# Reviewing edits to a minibinder against ThiS

The target, the bacterial sulfur carrier protein ThiS: MVKIKLNGEKMTLIENISLYDLVRSNFSLKTSFAVALNGEFVSKSRHRSIIINSDDNIEVVSAHPGG

The starting binder, 84 residues long: EEEEEEEFTEEEAEELVREFRREILEIARRYGVDIRNPEDRLEFGIWMARRFERRLRRNGRSVSPRVFRLLIRLIAELLAEEAQ

Backbone model:
């Protein structure tokens, strides 16, 4: 089990989950979005190759900011 | 904090992206953004616009959804021009 933050919320995952799977499982993203891992931008082409680790901080940002 | 924040304008957004052109391009290169790919440009634009918005808000400036989307467009266009 790994413990992470996603958009500021703590959650626990099974091991071996990719960034791609994490985002897809938690968001119905029909619009453009961006992902940052530990404060660094990560393009979609890299999402499948990145495995989530304990203490990772993931942010998903859409084109429509809250306000 | 004040009840009202000073709104960040479209003209200021255009100036901001122009002023930080080199920094934006350097950050895009550093993170391996494929500037020939429209989706990469848009994704980076969203992320970069959010960084600008956070800094502006810390400095007492509000950013409307319309101006936020303009920032995204301007940044993506900047990357597209660089790809030519």
């Amino acid at each position: 089990m790994v413990k992470i933050k996603l958009n500021g919320e703590k959650m626990t995952l099974i091991e071996n989950i990719s960034l791609y799977d994490l985002v897809r499982s938690n968001f119905s993203l029909k619009t453009s979005f961006a992902v940052a891992l530990n404060g660094e931008f990560v393009s979609k082409s890299r999402h499948r190759s990145i495995i989530i680790n304990s203490d990772d901080n993931i942010e998903v940002v859409s084109a429509h900011p809250g306000g | 904090e004040e009840e009202e924040e000073e709104e960040f304008t479209e003209e200021e957004a255009e100036e901001l992206v122009r002023e930080f052109r080199r920094e934006i391009l350097e950050i895009a290169r550093r993170y391996g953004v494929d500037i020939r790919n429209p989706e990469d440009r848009l994704e980076f634009g969203i992320w970069m616009a959010r960084r600008f918005e956070r800094r502006l808000r810390r400095n007492g400036r509000s950013v409307s959804p319309r101006v936020f989307r303009l920032l995204i467009r301007l940044i993506a266009e900047l990357l597209a021009e660089e790809a030519q």

The site spans target strand residues F33, A34, E59 and V61, nearby loop residues including F41 and A63, and helical K44. The binder meets it mainly through helix 2, flanked by helices 1 and 3. Nothing here is measured in a lab: both the structures and the effects of the edits are computed. Every edit is to the binder and is made on the current lead, the best design so far.

## W47Y

W47, in helix 2, rests against target F41. For W47Y, the model expects binding to rise, and this design becomes the current lead.

Y47 keeps the F41 contact, adds target A36 and hydrogen bonds to the backbone of target G39, while binder I46 loses target S62. Tyrosine probably suits this spot because it combines an aromatic ring with a hydroxyl that can reach the loop backbone.

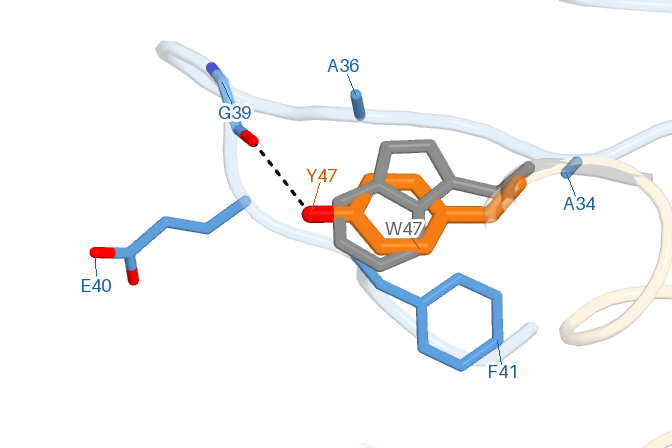
W47Y beside target A36, G39 and F41, with the old side chain gray, the new one orange and target residues blue. Only one of the repeated predictions is pictured each time, with dashes for its possible hydrogen bonds; the text goes by what most predictions agree on, which may be fewer bonds.

## E43W and R69V

E43, in helix 2, packs against target F41 and K44, forming a salt bridge with the lysine and a hydrogen bond to its backbone. R69, in helix 3, now only grazes target A63 and H64. With E43W and R69V together, the binder is predicted to hold the target far less tightly than the current lead.

No reliable complex emerges. Replacing the acid with a bulky ring may be costly, but the two edits cannot be separated.

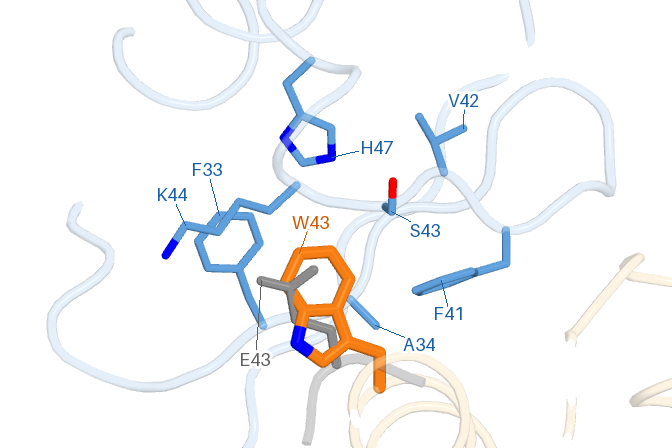
E43W near target F41, S43 and K44.

## R73E

R73, in helix 3, has no consistent target contact. Versus the current lead, R73E is predicted to bind about equally well, and it is not kept.

E73 also stays clear of the target, which probably explains why reversing the charge matters little.

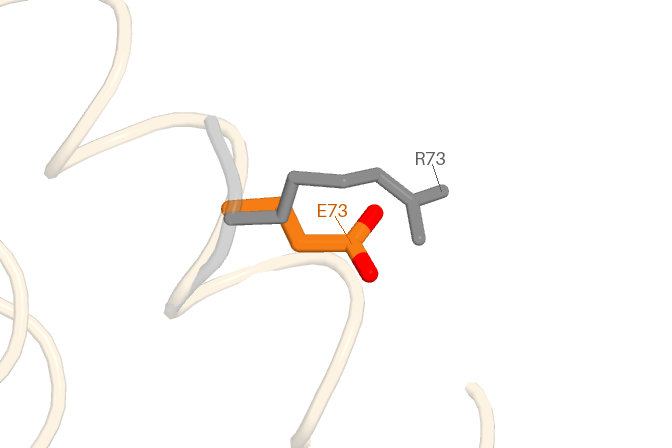
R73E, with no target residue close enough to draw.

## R50I

R50, in helix 2, lies against target V61. The R50I variant's predicted binding falls far short of the current lead's.

The model cannot place this binder confidently. Arginine's long chain can cover V61 while its charged tip sits near target E59, a combination that isoleucine presumably cannot replace.

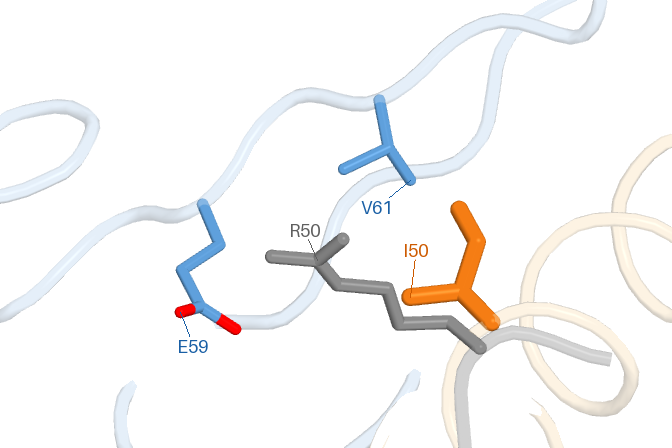
R50I with target E59 and V61.

## F44V

F44, in helix 2, packs against target F41. Predicted affinity with F44V declines from the current lead.

V44 still touches F41, but a small branched side chain likely covers the ring less fully than phenylalanine does.

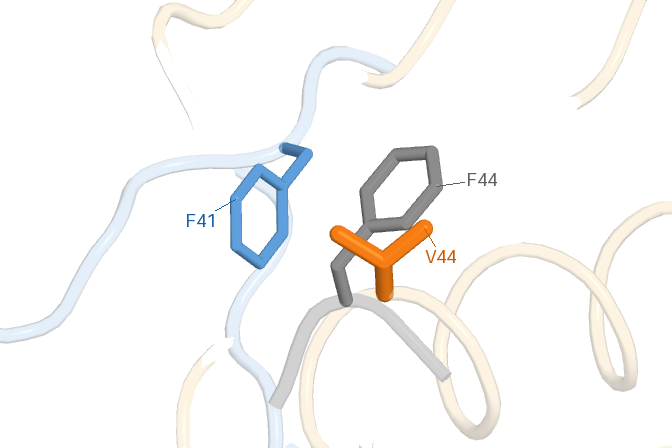
F44V beside target F41.

## F44W

The same F44, facing target F41, becomes tryptophan. If the binder acquires F44W, the complex is expected to be far less stable.

No dependable pose results. Aromatic character is evidently insufficient, and the larger ring may not fit the available space.

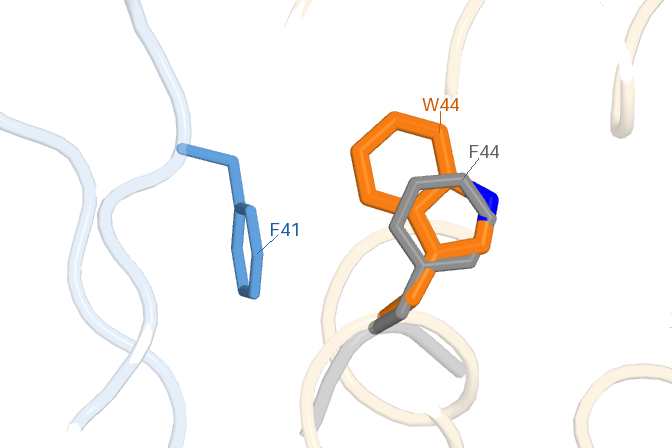
F44W beside target F41.

## Y31F and E43Q

Y31, in helix 1, contacts target E40 and F41, while E43 holds the salt bridge to target K44. For Y31F with E43Q, the model expects binding to fall.

F31 retains both contacts. Q43 keeps F41 and the hydrogen bond to the K44 backbone, but loses the salt bridge and its packing against K44. The missing charge is a plausible cause, though the lost tyrosine hydroxyl could also contribute.

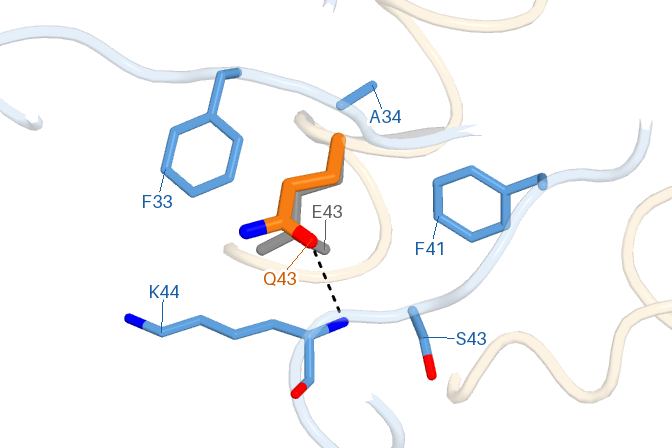
E43Q near target F33, F41 and K44.

## I46P

I46, in helix 2, spreads across target S32, F33, A34, V61 and A63. The I46P variant is predicted to bind about as tightly as the current lead, and it is not adopted.

P46 touches only V61, and binder L42 and F68 lose target S32 and P65, respectively. However, binder E43 gains target S43, F68 gains V61, and R69 packs against A63. These shifts may compensate, although such tolerance is surprising for proline, which usually disturbs helices.

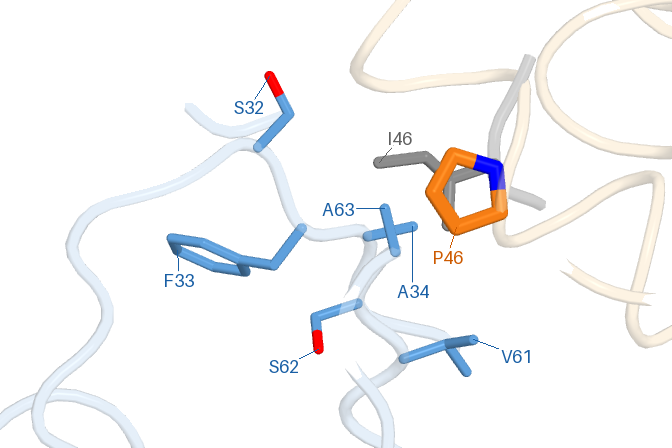
I46P among target S32, F33, A34, V61 and A63.

## I46S

Serine now replaces I46 over the same patch around target A34 and V61. Versus the current lead, I46S is predicted to bind far worse.

S46 only brushes those two residues. Binder L42 and F68 again lose S32 and P65, and the sole gain is binder E43 against target A34. Comparison with proline suggests that this position needs some nonpolar bulk against V61, which a small polar side chain cannot supply.

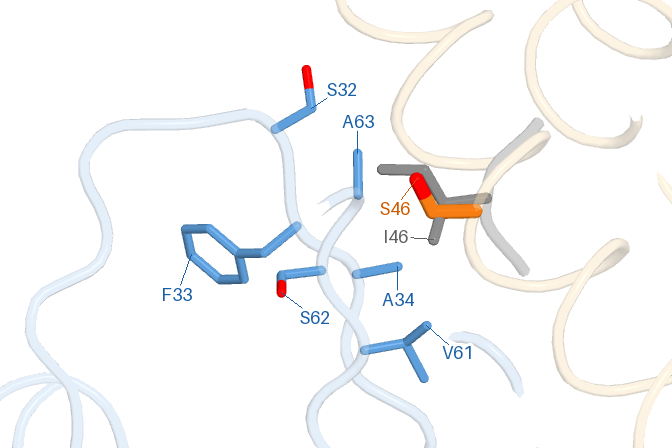
I46S near target A34, V61 and A63.

## R69W

R69 makes only glancing contact with target A63 and H64. The R69W variant greatly underperforms the current lead in predicted binding.

The model finds no convincing arrangement. Arginine's faint contacts do not explain so large a loss, though a rigid ring might crowd this edge of the site.

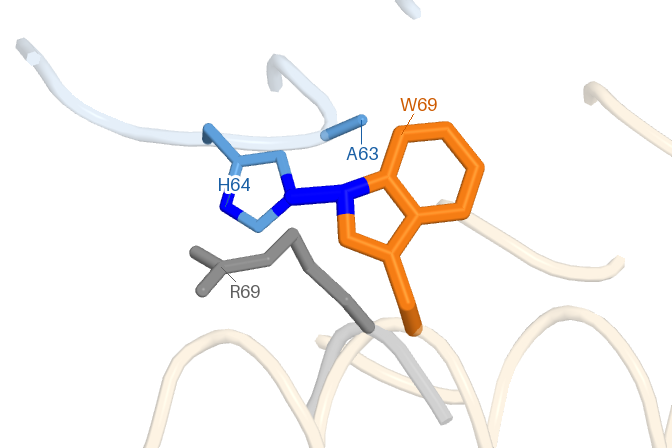
R69W near target A63 and H64.

## E43K

This edit reverses the charge of E43, the salt bridge partner of target K44. Predicted affinity with E43K drops below that of the current lead.

K43 still packs against target F41 and K44, and it hydrogen bonds to the backbone of target F33. That bond apparently cannot offset replacing an attractive charge pair with two neighboring positive charges.

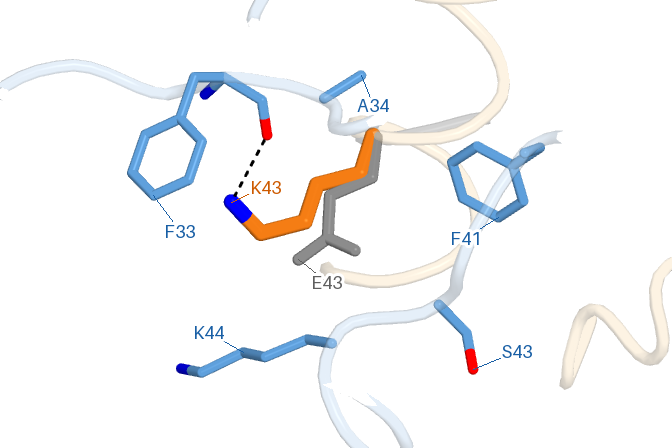
E43K with target F33, F41 and K44.

## F44N

F44, packed against target F41, becomes asparagine. With F44N in the binder, the complex is expected to be much less stable.

The binder has no trustworthy placement, probably because a small polar amide is a poor partner for the ring. Together with valine and tryptophan, this suggests a need for a hydrophobic side chain of about phenylalanine's size.

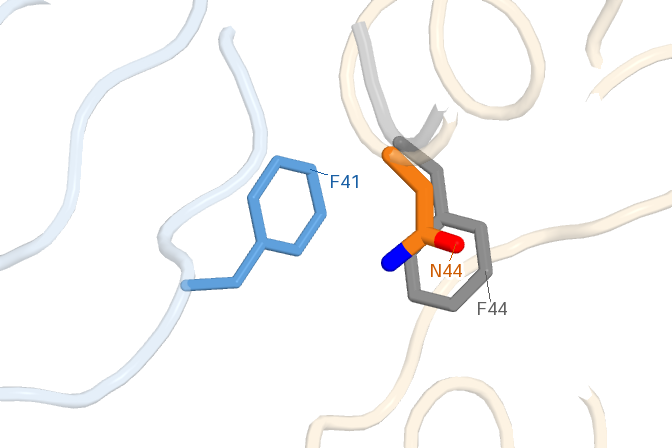
F44N beside target F41.

## Y31W and L42E

Y31 contacts target E40 and F41, and L42, in helix 2, touches target S32. For Y31W with L42E, the model expects weaker binding.

W31 keeps F41 but loses E40, while E42 stays against S32 and adds a hydrogen bond to it. Either the lost contact or the cost of partly burying an acid could be responsible.

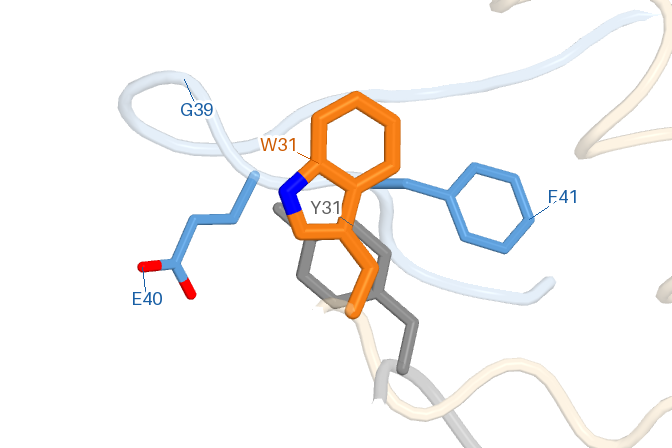
Y31W near target G39, E40 and F41.

## R69T

R69, at the fringe of target A63 and H64, becomes threonine. Taken alone, R69T is predicted to bind less tightly than the current lead.

T69 just skims target A63 and P65, so contacts again explain little. Both a larger and a smaller replacement fare worse, perhaps because flexible arginine fits this edge and supports its helix better.

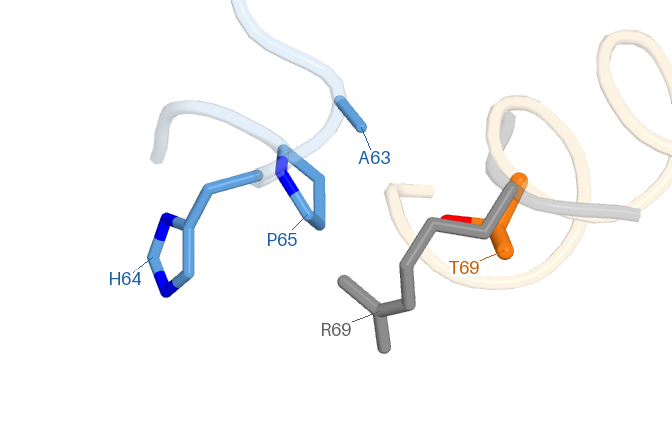
R69T near target A63, H64 and P65.

## L42V

L42 leans on target S32. Versus the current lead, L42V is expected to bind about as well, and leucine stays.

V42 hardly reaches S32, and binder F68 loses target P65. Those two contacts appear to contribute little.

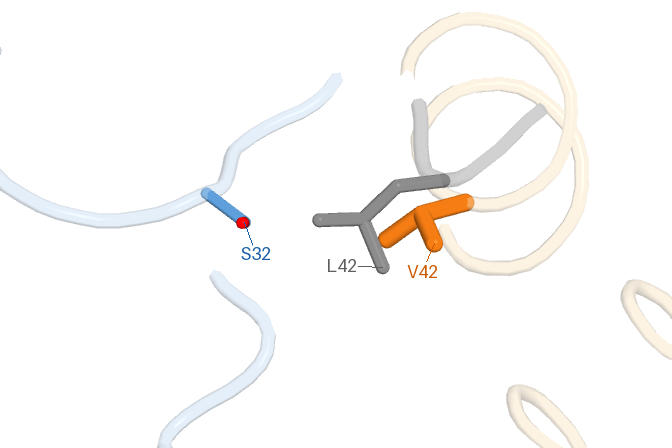
L42V beside target S32.

## E43D

E43 contacts target F41 and holds K44 through packing, a salt bridge and a backbone hydrogen bond. The E43D variant outperforms the current lead in predicted binding and takes its place.

D43 keeps F41 and the salt bridge, while giving up the hydrogen bond and the packing against K44. Charge therefore seems to matter more than that bond, consistent with the glutamine and lysine designs. The shorter acid may pair with K44 at a lower cost in flexibility.

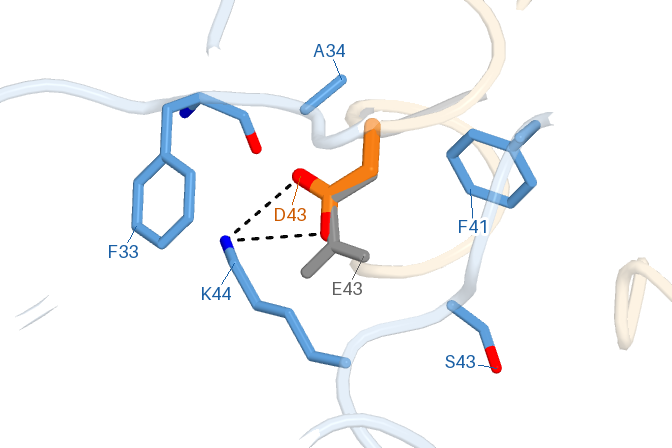
E43D near target F41, S43 and K44.

## F44M and I72S

F44 packs against target F41, and I72, in helix 3, against target A63. Predicted affinity with F44M and I72S declines sharply from the current lead.

M44 still meets F41, but S72 has no lasting target contact. Binder L42 and F68 lose target S32 and P65, while binder E39 gains target K44. Poorer hydrophobic packing is a likely cause, but neither edit can be singled out.

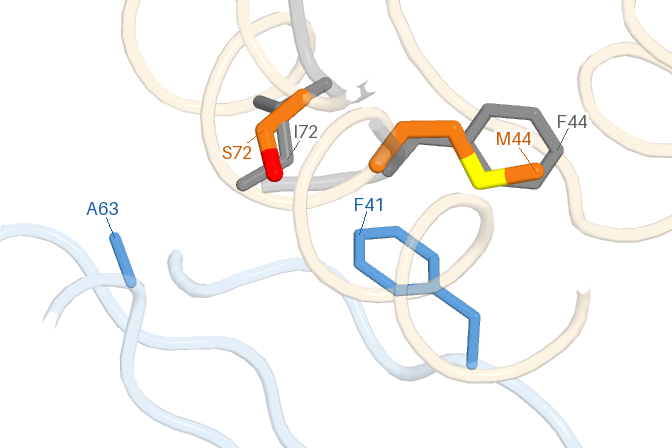
F44M and I72S with target F41 and A63.

## T9S

T9 sits in a binder loop without regular target contact. With T9S, the complex is expected to be about as stable as before, and the edit is not retained.

S9 also makes no sustained contact, so losing a methyl group here probably leaves the interface unaffected.

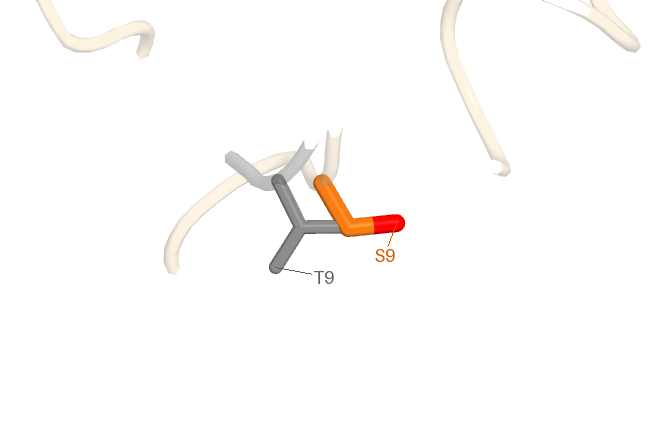
T9S, with no target residue within drawing range.

## F8L and I27L

Neither F8, in a loop, nor I27, in helix 1, touches the target consistently. For F8L with I27L, the model expects binding to rise, and the pair becomes the current lead.

Neither leucine gains a steady contact, so the contacts do not explain the improvement. The binder's own packing may benefit, but each edit's share is unknown.

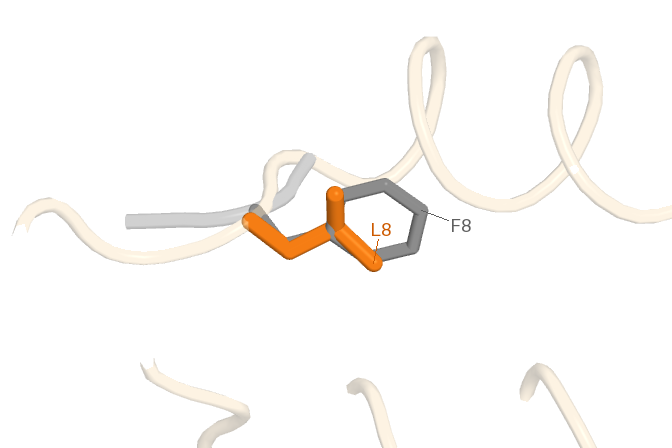
F8L, with no target residue near enough to show.

## The resulting design

The best design carries F8L, I27L, E43D and W47Y: EEEEEEELTEEEAEELVREFRREILELARRYGVDIRNPEDRLDFGIYMARRFERRLRRNGRSVSPRVFRLLIRLIAELLAEEAQ

It is predicted to bind far better than the starting binder, with a confidently modelled interface. In this complex, binder E39 and D43 both form salt bridges with target K44, as binder R50 and R54 do with target E59.

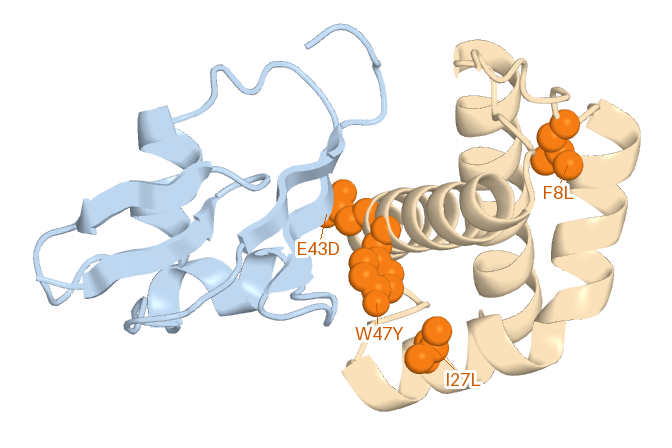
The whole final complex, with the target pale blue, the binder pale orange and the changed side chains as orange spheres.

## What ThiS wants from a binder

The predictions favor a hydrophobic cluster around target F41, built from binder Y31, V33, F44 and Y47. Position 44 does best with phenylalanine, and smaller, larger and polar replacements all fare worse. Position 47 prefers tyrosine, which also reaches the backbone of target G39.

They also favor complementary charges: an acid at binder position 43, preferably aspartate, facing target K44, and arginines at 50 and 54 facing target E59. Between these regions, the patch around target A34, V61 and A63 suits nonpolar side chains such as binder I46 and I72, although proline is tolerated at 46.

The edits to avoid, on these predictions, are lysine at binder position 43, serine at 46, isoleucine at 50, and tryptophan or threonine at 69. Leucines at 8 and 27 are worth keeping as a pair, even though neither has a steady contact with ThiS.